Researcher: What surface does this binder cover?

Modeller: A stretch of aromatic side chains and arginines on a bacterial SET domain-containing protein, which the minibinder meets mainly with helices 1 and 3. Every structure and outcome here is computed rather than measured.

Researcher: The target sequence is MLHPHTEVRFISEEIGRGVFATRPIPKGTVVWVQDHFDRVFTEAEVRSLEPVYQEILETYCFRDRCGRWIFCWDNTRYVNHSFSPTCILTPYGFELAVQDIEVGQQITNDYGFFNIIEPFDCIPEEGCQRSRVLPDDILRYADIWDARLAEAFTFFNSVAQPLSGLISKESHDIALAIAKGERNADSIRCCYFAGENACSHA

The starting binder, our first incumbent, is RRFDDDDDDDAFDRLEDLMFGHFDLLMLFERRGRRASSSDLDFFYRLAADLDDFADSRSRYAPFARRAYDNLVDQFYFDFLRR

Folding the sequences together gives this model.
């Protein structure tokens, strides 16, 4: 479920839609939580669908560490890519704002942490050397993303959390312990899909 | 066991059925877009009404149904009224 103080807006014919803050969203806010109604597909389940449904899922899904396809039921699927994302996925089933997000600013992700299937060519960003998202970008950029997440977690317990009720007790206790400095966050590398044996003994 | 636990399980199962309908409707809109049939629109109106009724219930899941209703209405706006 996406943060309640967001809305979808039309950007342009080239980009389509995007998700924008309708109120200030401070660093450390949970912006999205994976919930019980997000659809989860195995690779075999996706490949059993009609081609038109496979194309829709390929457009909107991300892949978890087990290679399962996650379809977000709400406007989260309209969050655009940026190499300087405002939000980063955690290993704990939610995303954090990794900077202050002002009213009218876009909610963005780096699609490199989504275990994409095919390389994705991006609109160039000023001061950025990256022009593509690659299937294994978690392995390249995890240290950078981990540092931003570690800073954001220090604010987790000091900012308003409209989505905290959707976070599992286990994940919420972990997030509080990280915020208190009682443990380190796990690396975003925990989200990487390494291949067909990633969850073979689960 | 408490009566509220049994009512919560029934309410969750009802919401789950509505959210399967929500997914099916999203697939129809992505597949058909502006070519949606009168039966597709009837499905939208029925699902929207059922989500709205659930959102006005005393269930602890009512706030979730409100968000799902609002999302469905926004999706209809973008797919049929703005596009």
């Amino acid at each position: 479920m996406l943060h309640p103080h967001t809305e979808v807006r039309f950007i342009s014919e080239e980009i389509g839609r995007g998700v924008f803050a309708t109120r200030p969203i401070p660093k450390g806010t949970v912006v999205w939580v994976q919930d019980h109604f997000d659809r989860v597909f195995t690779e075999a389940e996706v490949r059993s669908l009609e081609p038109v449904y496979q194309e829709i899922l390929e457009t909107y899904c991300f892949r978890d560490r087990c290679g399962r396809w996650i379809f977000c039921w709400d406007n989260t699927r309209y969050v655009n890519h940026s190499f300087s994302p405002t939000c980063i996925l955690t290993p704990y089933g939610f995303e954090l704002a990794v900077q202050d997000i002002e009213v009218g600013q876009q909610i963005t992700n780096d699609y490199g942490f989504f275990n994409i299937i095919e390389p994705f060519d991006c609109i160039p960003e000023e001061g950025c050397q990256r022009s593509r998202v690659l299937p294994d970008d978690i392995l390249r950029y995890a240290d950078i993303w981990d540092a931003r997440l570690a800073e954001a977690f220090t604010f987790f317990n000091s900012v308003a959390q409209p989505l905290s009720g959707l976070i599992s007790k286990e994940s919420h206790d972990i997030a509080l312990a990280i915020a208190k400095g009682e443990r380190n966050a796990d690396s975003i590398r925990c989200c990487y899909f390494a291949g067909e044996n990633a969850c073979s003994h689960a | 066991r408490r009566f509220d636990d049994d009512d919560d399980d029934d309410a969750f199962d009802r919401l789950e059925d509505l959210m399967f309908g929500h997914f099916d409707l999203l697939m129809l809109f992505e597949r058909r877009g502006r070519r949606a049939s009168s039966s597709d629109l009837d499905f939208f109106y029925r699902l929207a009404a059922d989500l709205d009724d659930f959102a006005d219930s005393r269930s602890r899941y009512a706030p979730f149904a409100r968000r799902a209703y609002d999302n469905l209405v926004d999706q209809f706006y973008f797919d049929f009224l703005r596009r």

True or false: editing the binder from F to N at position 12 and M to I at 19 strengthens binding.

Modeller: False; predicted binding is far weaker. In helix 1, F12 rests on target H36 and F37, and M19 on target F37 and W73. The variant cannot be placed reliably, so lost nonpolar cover is only a guess.

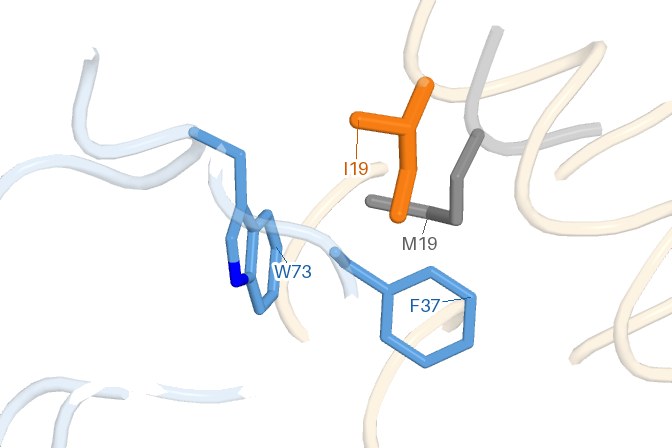
M to I at 19 beside target F37 and W73, with the old side chain gray, the new orange and target residues blue. Only one of the repeated predictions is pictured each time, with dashes for its possible hydrogen bonds; the text counts only contacts that most of the models share.

Researcher: Imagine H to W at 22 with R to Y at 67. How does affinity compare?

Modeller: Much lower, by prediction. W22 adds a hydrogen bond to target W73's backbone. In helix 3, Y67 leaves target P4 for W73 and D74, still bonding to L2's backbone. These contacts don't explain the drop.

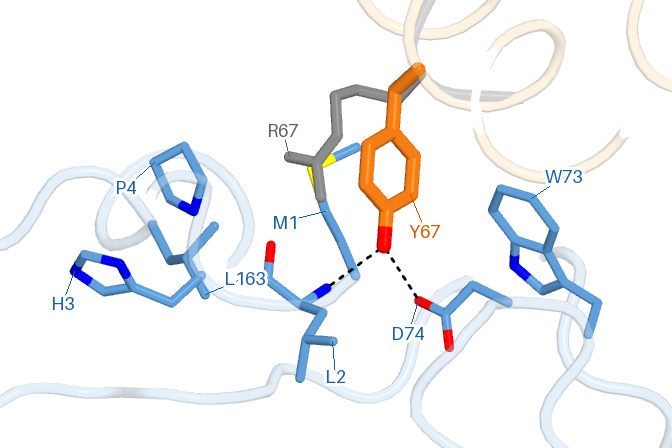
R to Y at 67 near target M1, L2, P4, W73 and D74.

Researcher: Tell me plainly whether F to Q at 20 with F to L at 23 helps or harms.

Modeller: It harms predicted binding badly. Q20 hydrogen-bonds to target R39 instead of packing against it. L23 keeps target R39 and F71 but loses F41, perhaps because leucine fills less space than the ring.

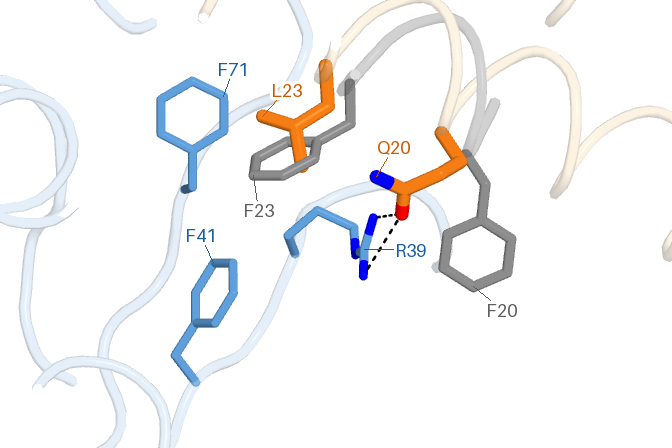
F to Q at 20 and F to L at 23 near target R39, F41 and F71.

Researcher: Would R to K at 31 with N to L at 71 outcompete the incumbent?

Modeller: No, it is expected to lose heavily. In the loop, K31 lacks arginine's salt bridge to target E50 and hydrogen bond to Y53. L71 cannot make asparagine's hydrogen bond to target N75, though these losses may not be the cause.

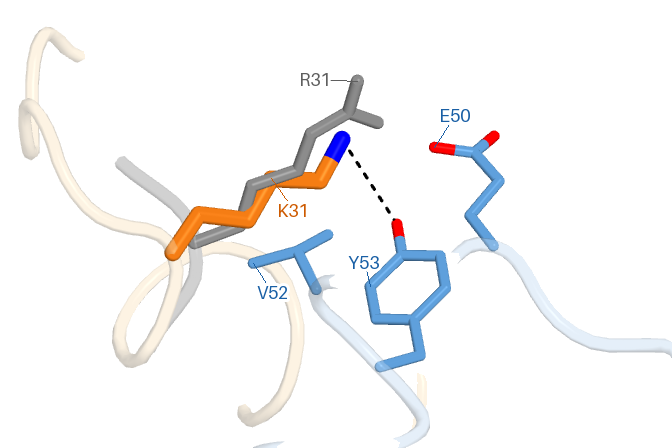
R to K at 31 near target E50, V52 and Y53.

Researcher: Would F to Q at 12 with A to I at 68 make the binder better?

Modeller: Probably not; it looks far worse. Polar Q12 lets go of target H36 and F37. I68 still meets target W73, but binder F64 and N71 lose that ring, possibly through crowding.

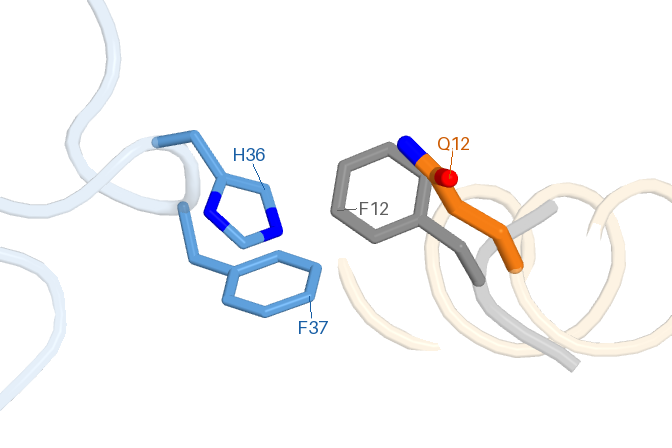
F to Q at 12 near target H36 and F37.

Researcher: True or false: M to T at 19 with L to F at 26 strengthens binding.

Modeller: False; modelled binding weakens sharply. The shorter T19 keeps target F37 but misses W73. F26 adds target I56 and Y60, while binder M27 loses target F71, so the bulk may disturb neighbouring packing.

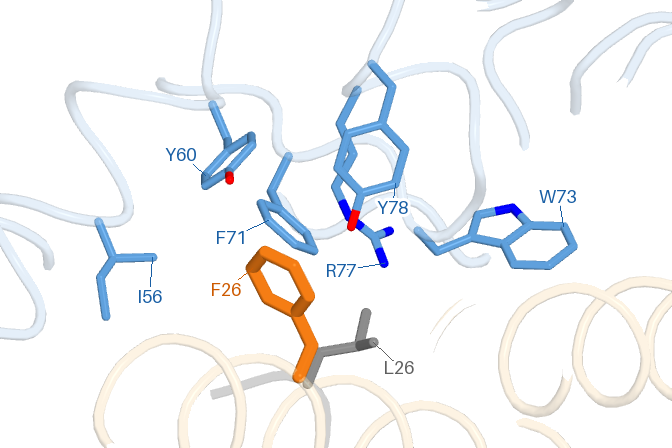
L to F at 26 near target I56, Y60, F71 and R77.

Researcher: Imagine F to Y at 64 with Q to D at 75. How does affinity compare?

Modeller: It is predicted to be lower. Y64 trades target D35 for L166, and D75 gains salt bridges to target R17 and R77. Binder H22, L26 and M27 lose contacts in helix 1, which may outweigh the charge pairing.

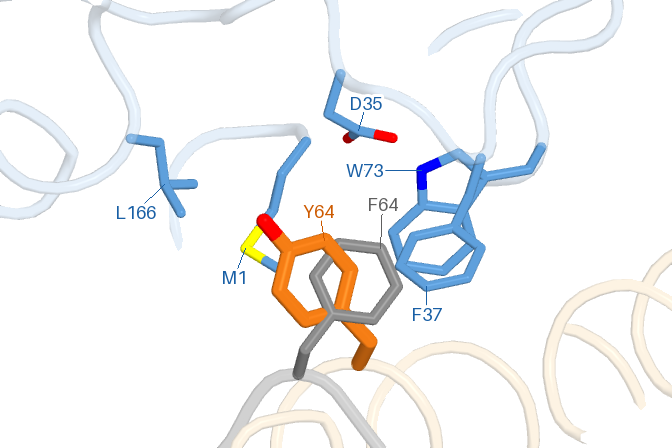
F to Y at 64 near target M1, D35, F37, W73 and L166.

Researcher: Does F to L at 23 with F to V at 64 help or harm?

Modeller: It harms the prediction severely, leaving no trustworthy binding arrangement. Binder F23 normally sits against target R39, F41 and F71, and F64 against M1, D35, F37 and W73. Smaller side chains plausibly leave both sites underfilled.

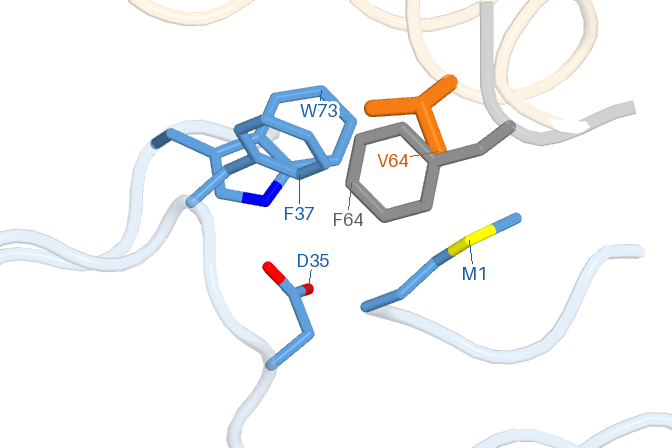
F to V at 64 near target M1, D35, F37 and W73.

Researcher: Would L to F at 15 with F to Y at 78 outcompete the incumbent?

Modeller: No, plausibly it would lose. F15 keeps target F37, though binder E16 loses it. Y78 shifts from target V8 to F10, staying against R17. These modest changes offer no clear cause.

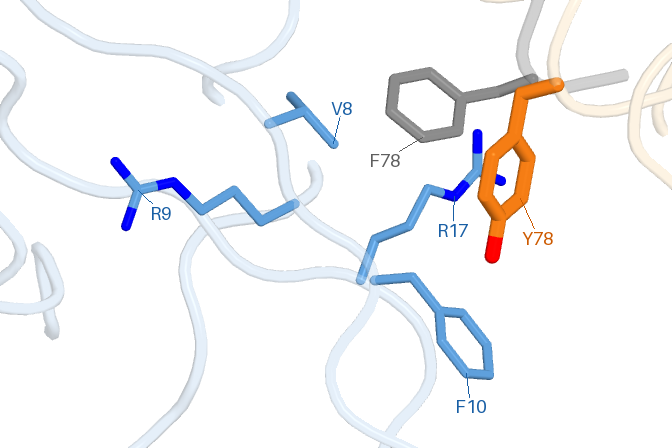
F to Y at 78 near target V8, F10 and R17.

Researcher: Would F to V at 12 with M to Y at 27 be an improvement?

Modeller: Probably not; it looks worse. V12 retains target H36 but misses F37. Y27 keeps target I56 but exchanges Y53 and F71 for V52, and binder F23 leaves target R39 and F41. Flexible methionine may fit better.

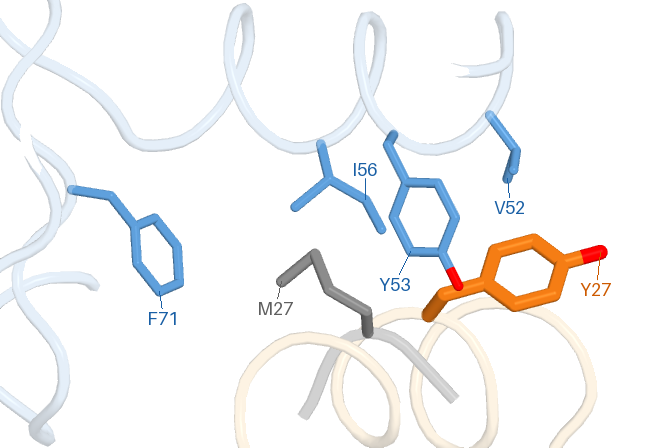
M to Y at 27 near target V52, Y53, I56 and F71.

Researcher: True or false: E to L at 30 with N to A at 71 strengthens binding.

Modeller: True, predicted binding improves, and this variant becomes the incumbent. L30 gives up glutamate's hydrogen bond to target Y60 but packs against I56, Y60 and now F71; that greasy patch plausibly prefers an uncharged partner. A71 stays against target W73 and D74, while binder D74 takes up hydrogen bonding to target N75. Neither edit can be credited alone.

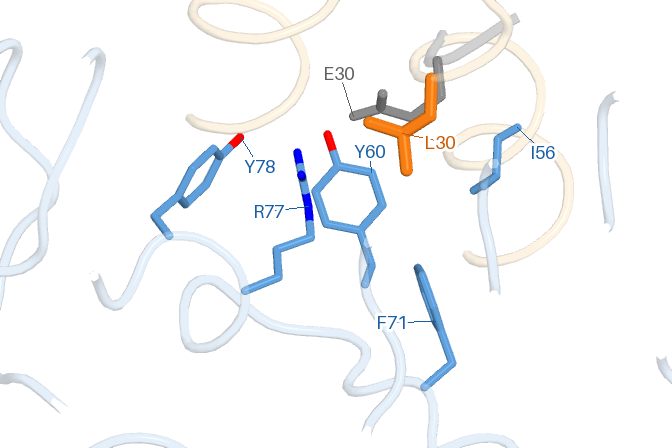
E to L at 30 near target I56, Y60 and F71.

Researcher: Imagine adding L to F at 26 and R to L at 82. How does affinity compare?

Modeller: Expected affinity is much lower. F26 adds target R77, but binder L30 loses target F71, again suggesting crowding. At the end of helix 3, L82 drops arginine's contact with target F10.

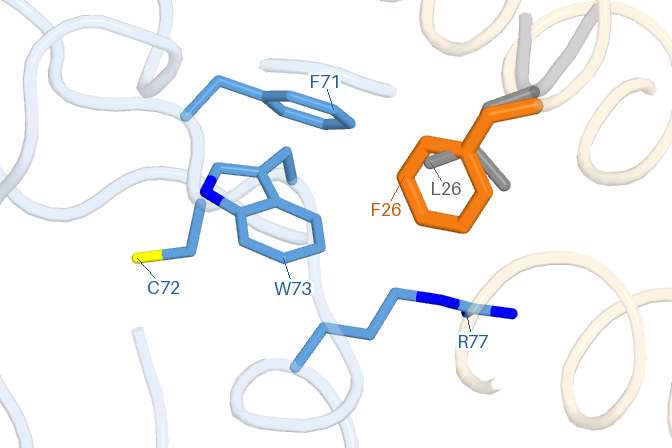
L to F at 26 near target F71 and R77.

Researcher: Does F to S at 12 with F to D at 78 help or harm?

Modeller: It harms modelled binding. S12 has no lasting hold on the target. D78 forms a salt bridge with target R17 but abandons V8, R9 and Y78. One charge pair apparently cannot replace the packing of both rings.

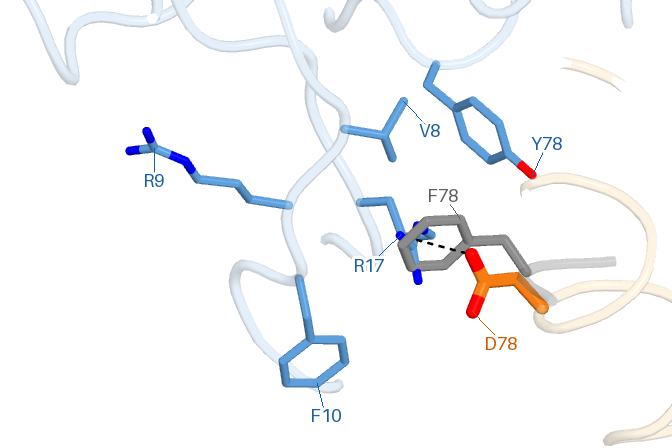
F to D at 78 near target V8, R9, R17 and Y78.

Researcher: Would A to T at 71 with D to N at 79 outcompete the incumbent?

Modeller: Plausibly not; they look evenly matched, so the incumbent stays. T71 meets target W73 and D74 as alanine does. Neutral N79 loses salt bridges to target R17 and R77 and only grazes Y78, suggesting those bridges are dispensable.

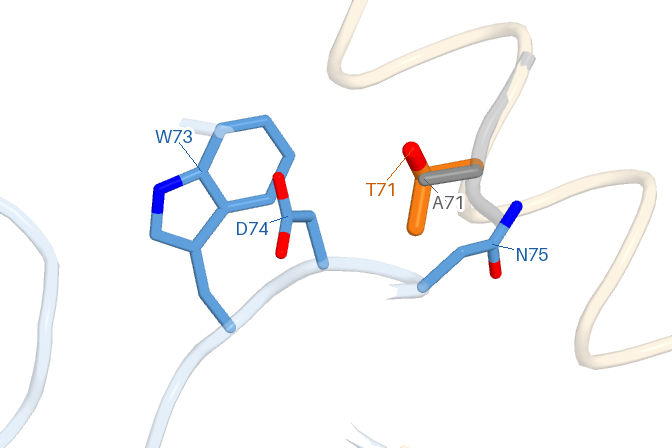
A to T at 71 near target W73 and D74.

Researcher: Would F to D at 20 with L to T at 26 make the binder better?

Modeller: Probably, yes; the prediction improves, and this is the new incumbent. D20 replaces ring packing on target R39 with a salt bridge, and the smaller T26 keeps target F71. Binder F78 also gains target F10. Charge pairing or a roomier fit could be responsible.

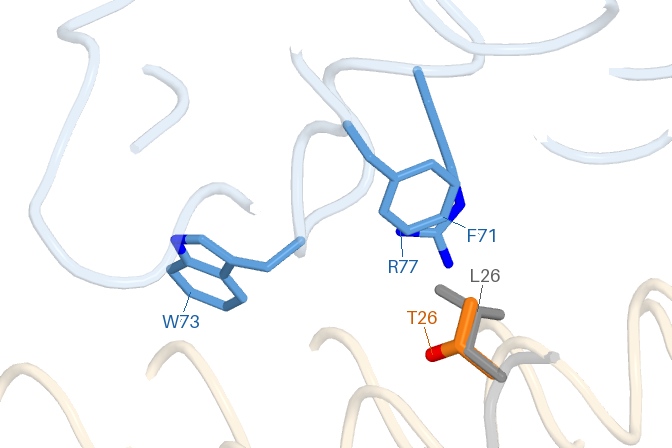
L to T at 26 near target F71, W73 and R77.

Researcher: True or false: P to E at 63 with Q to E at 75 strengthens binding.

Modeller: False; predicted binding is essentially unchanged, and the incumbent stays. Neither residue at 63 holds the target. E75 gains salt bridges to target R17 and R77 while binder D79 loses its bridge to R17, so the acids may simply trade partners.

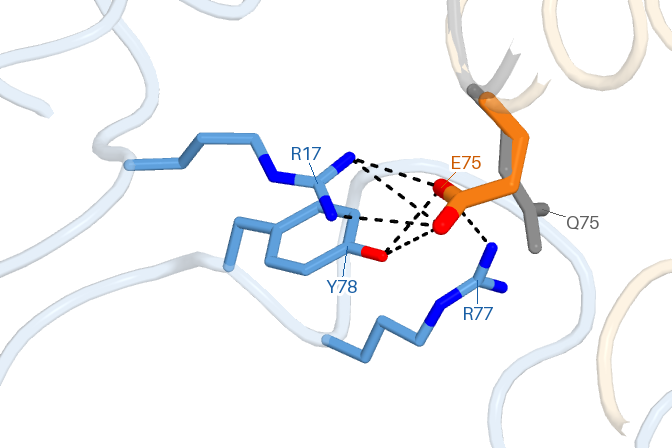
Q to E at 75 near target R17, R77 and Y78.

Researcher: Which design is best overall?

Modeller: The incumbent, carrying F to D at 20, L to T at 26, E to L at 30 and N to A at 71. It is predicted to bind far better than the start, with a confidently modelled interface. Its sequence is RRFDDDDDDDAFDRLEDLMDGHFDLTMLFLRRGRRASSSDLDFFYRLAADLDDFADSRSRYAPFARRAYDALVDQFYFDFLRR

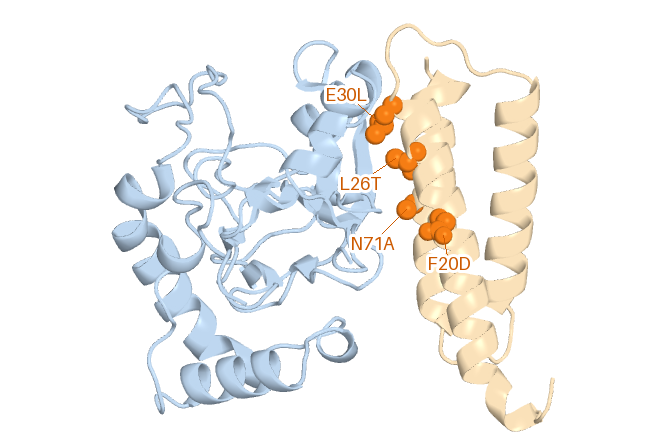
The final complex, with the target pale blue, the binder pale orange and side chains differing from the start as orange spheres.

Researcher: What does this target want from a binder?

Modeller: The edits come in pairs, so preferences at single positions are inferences. The predictions favor phenylalanine at binder positions 12, 23, 64 and 78, covering target H36 and F37, F41 and F71, F37 and W73, and V8 and F10, respectively. They favor methionine at 19 and 27, leucine at 30 against target I56, Y60 and F71, and an acid at 20 facing target R39. Small side chains suit binder positions 26 and 71, and the arginines at 31 and 67 seem worth keeping.

Avoid shrinking those phenylalanines or making them polar, and avoid extra bulk at binder positions 26, 27 and 68. Additional salt bridges to target R17 and R77 bring no predicted gain in these variants.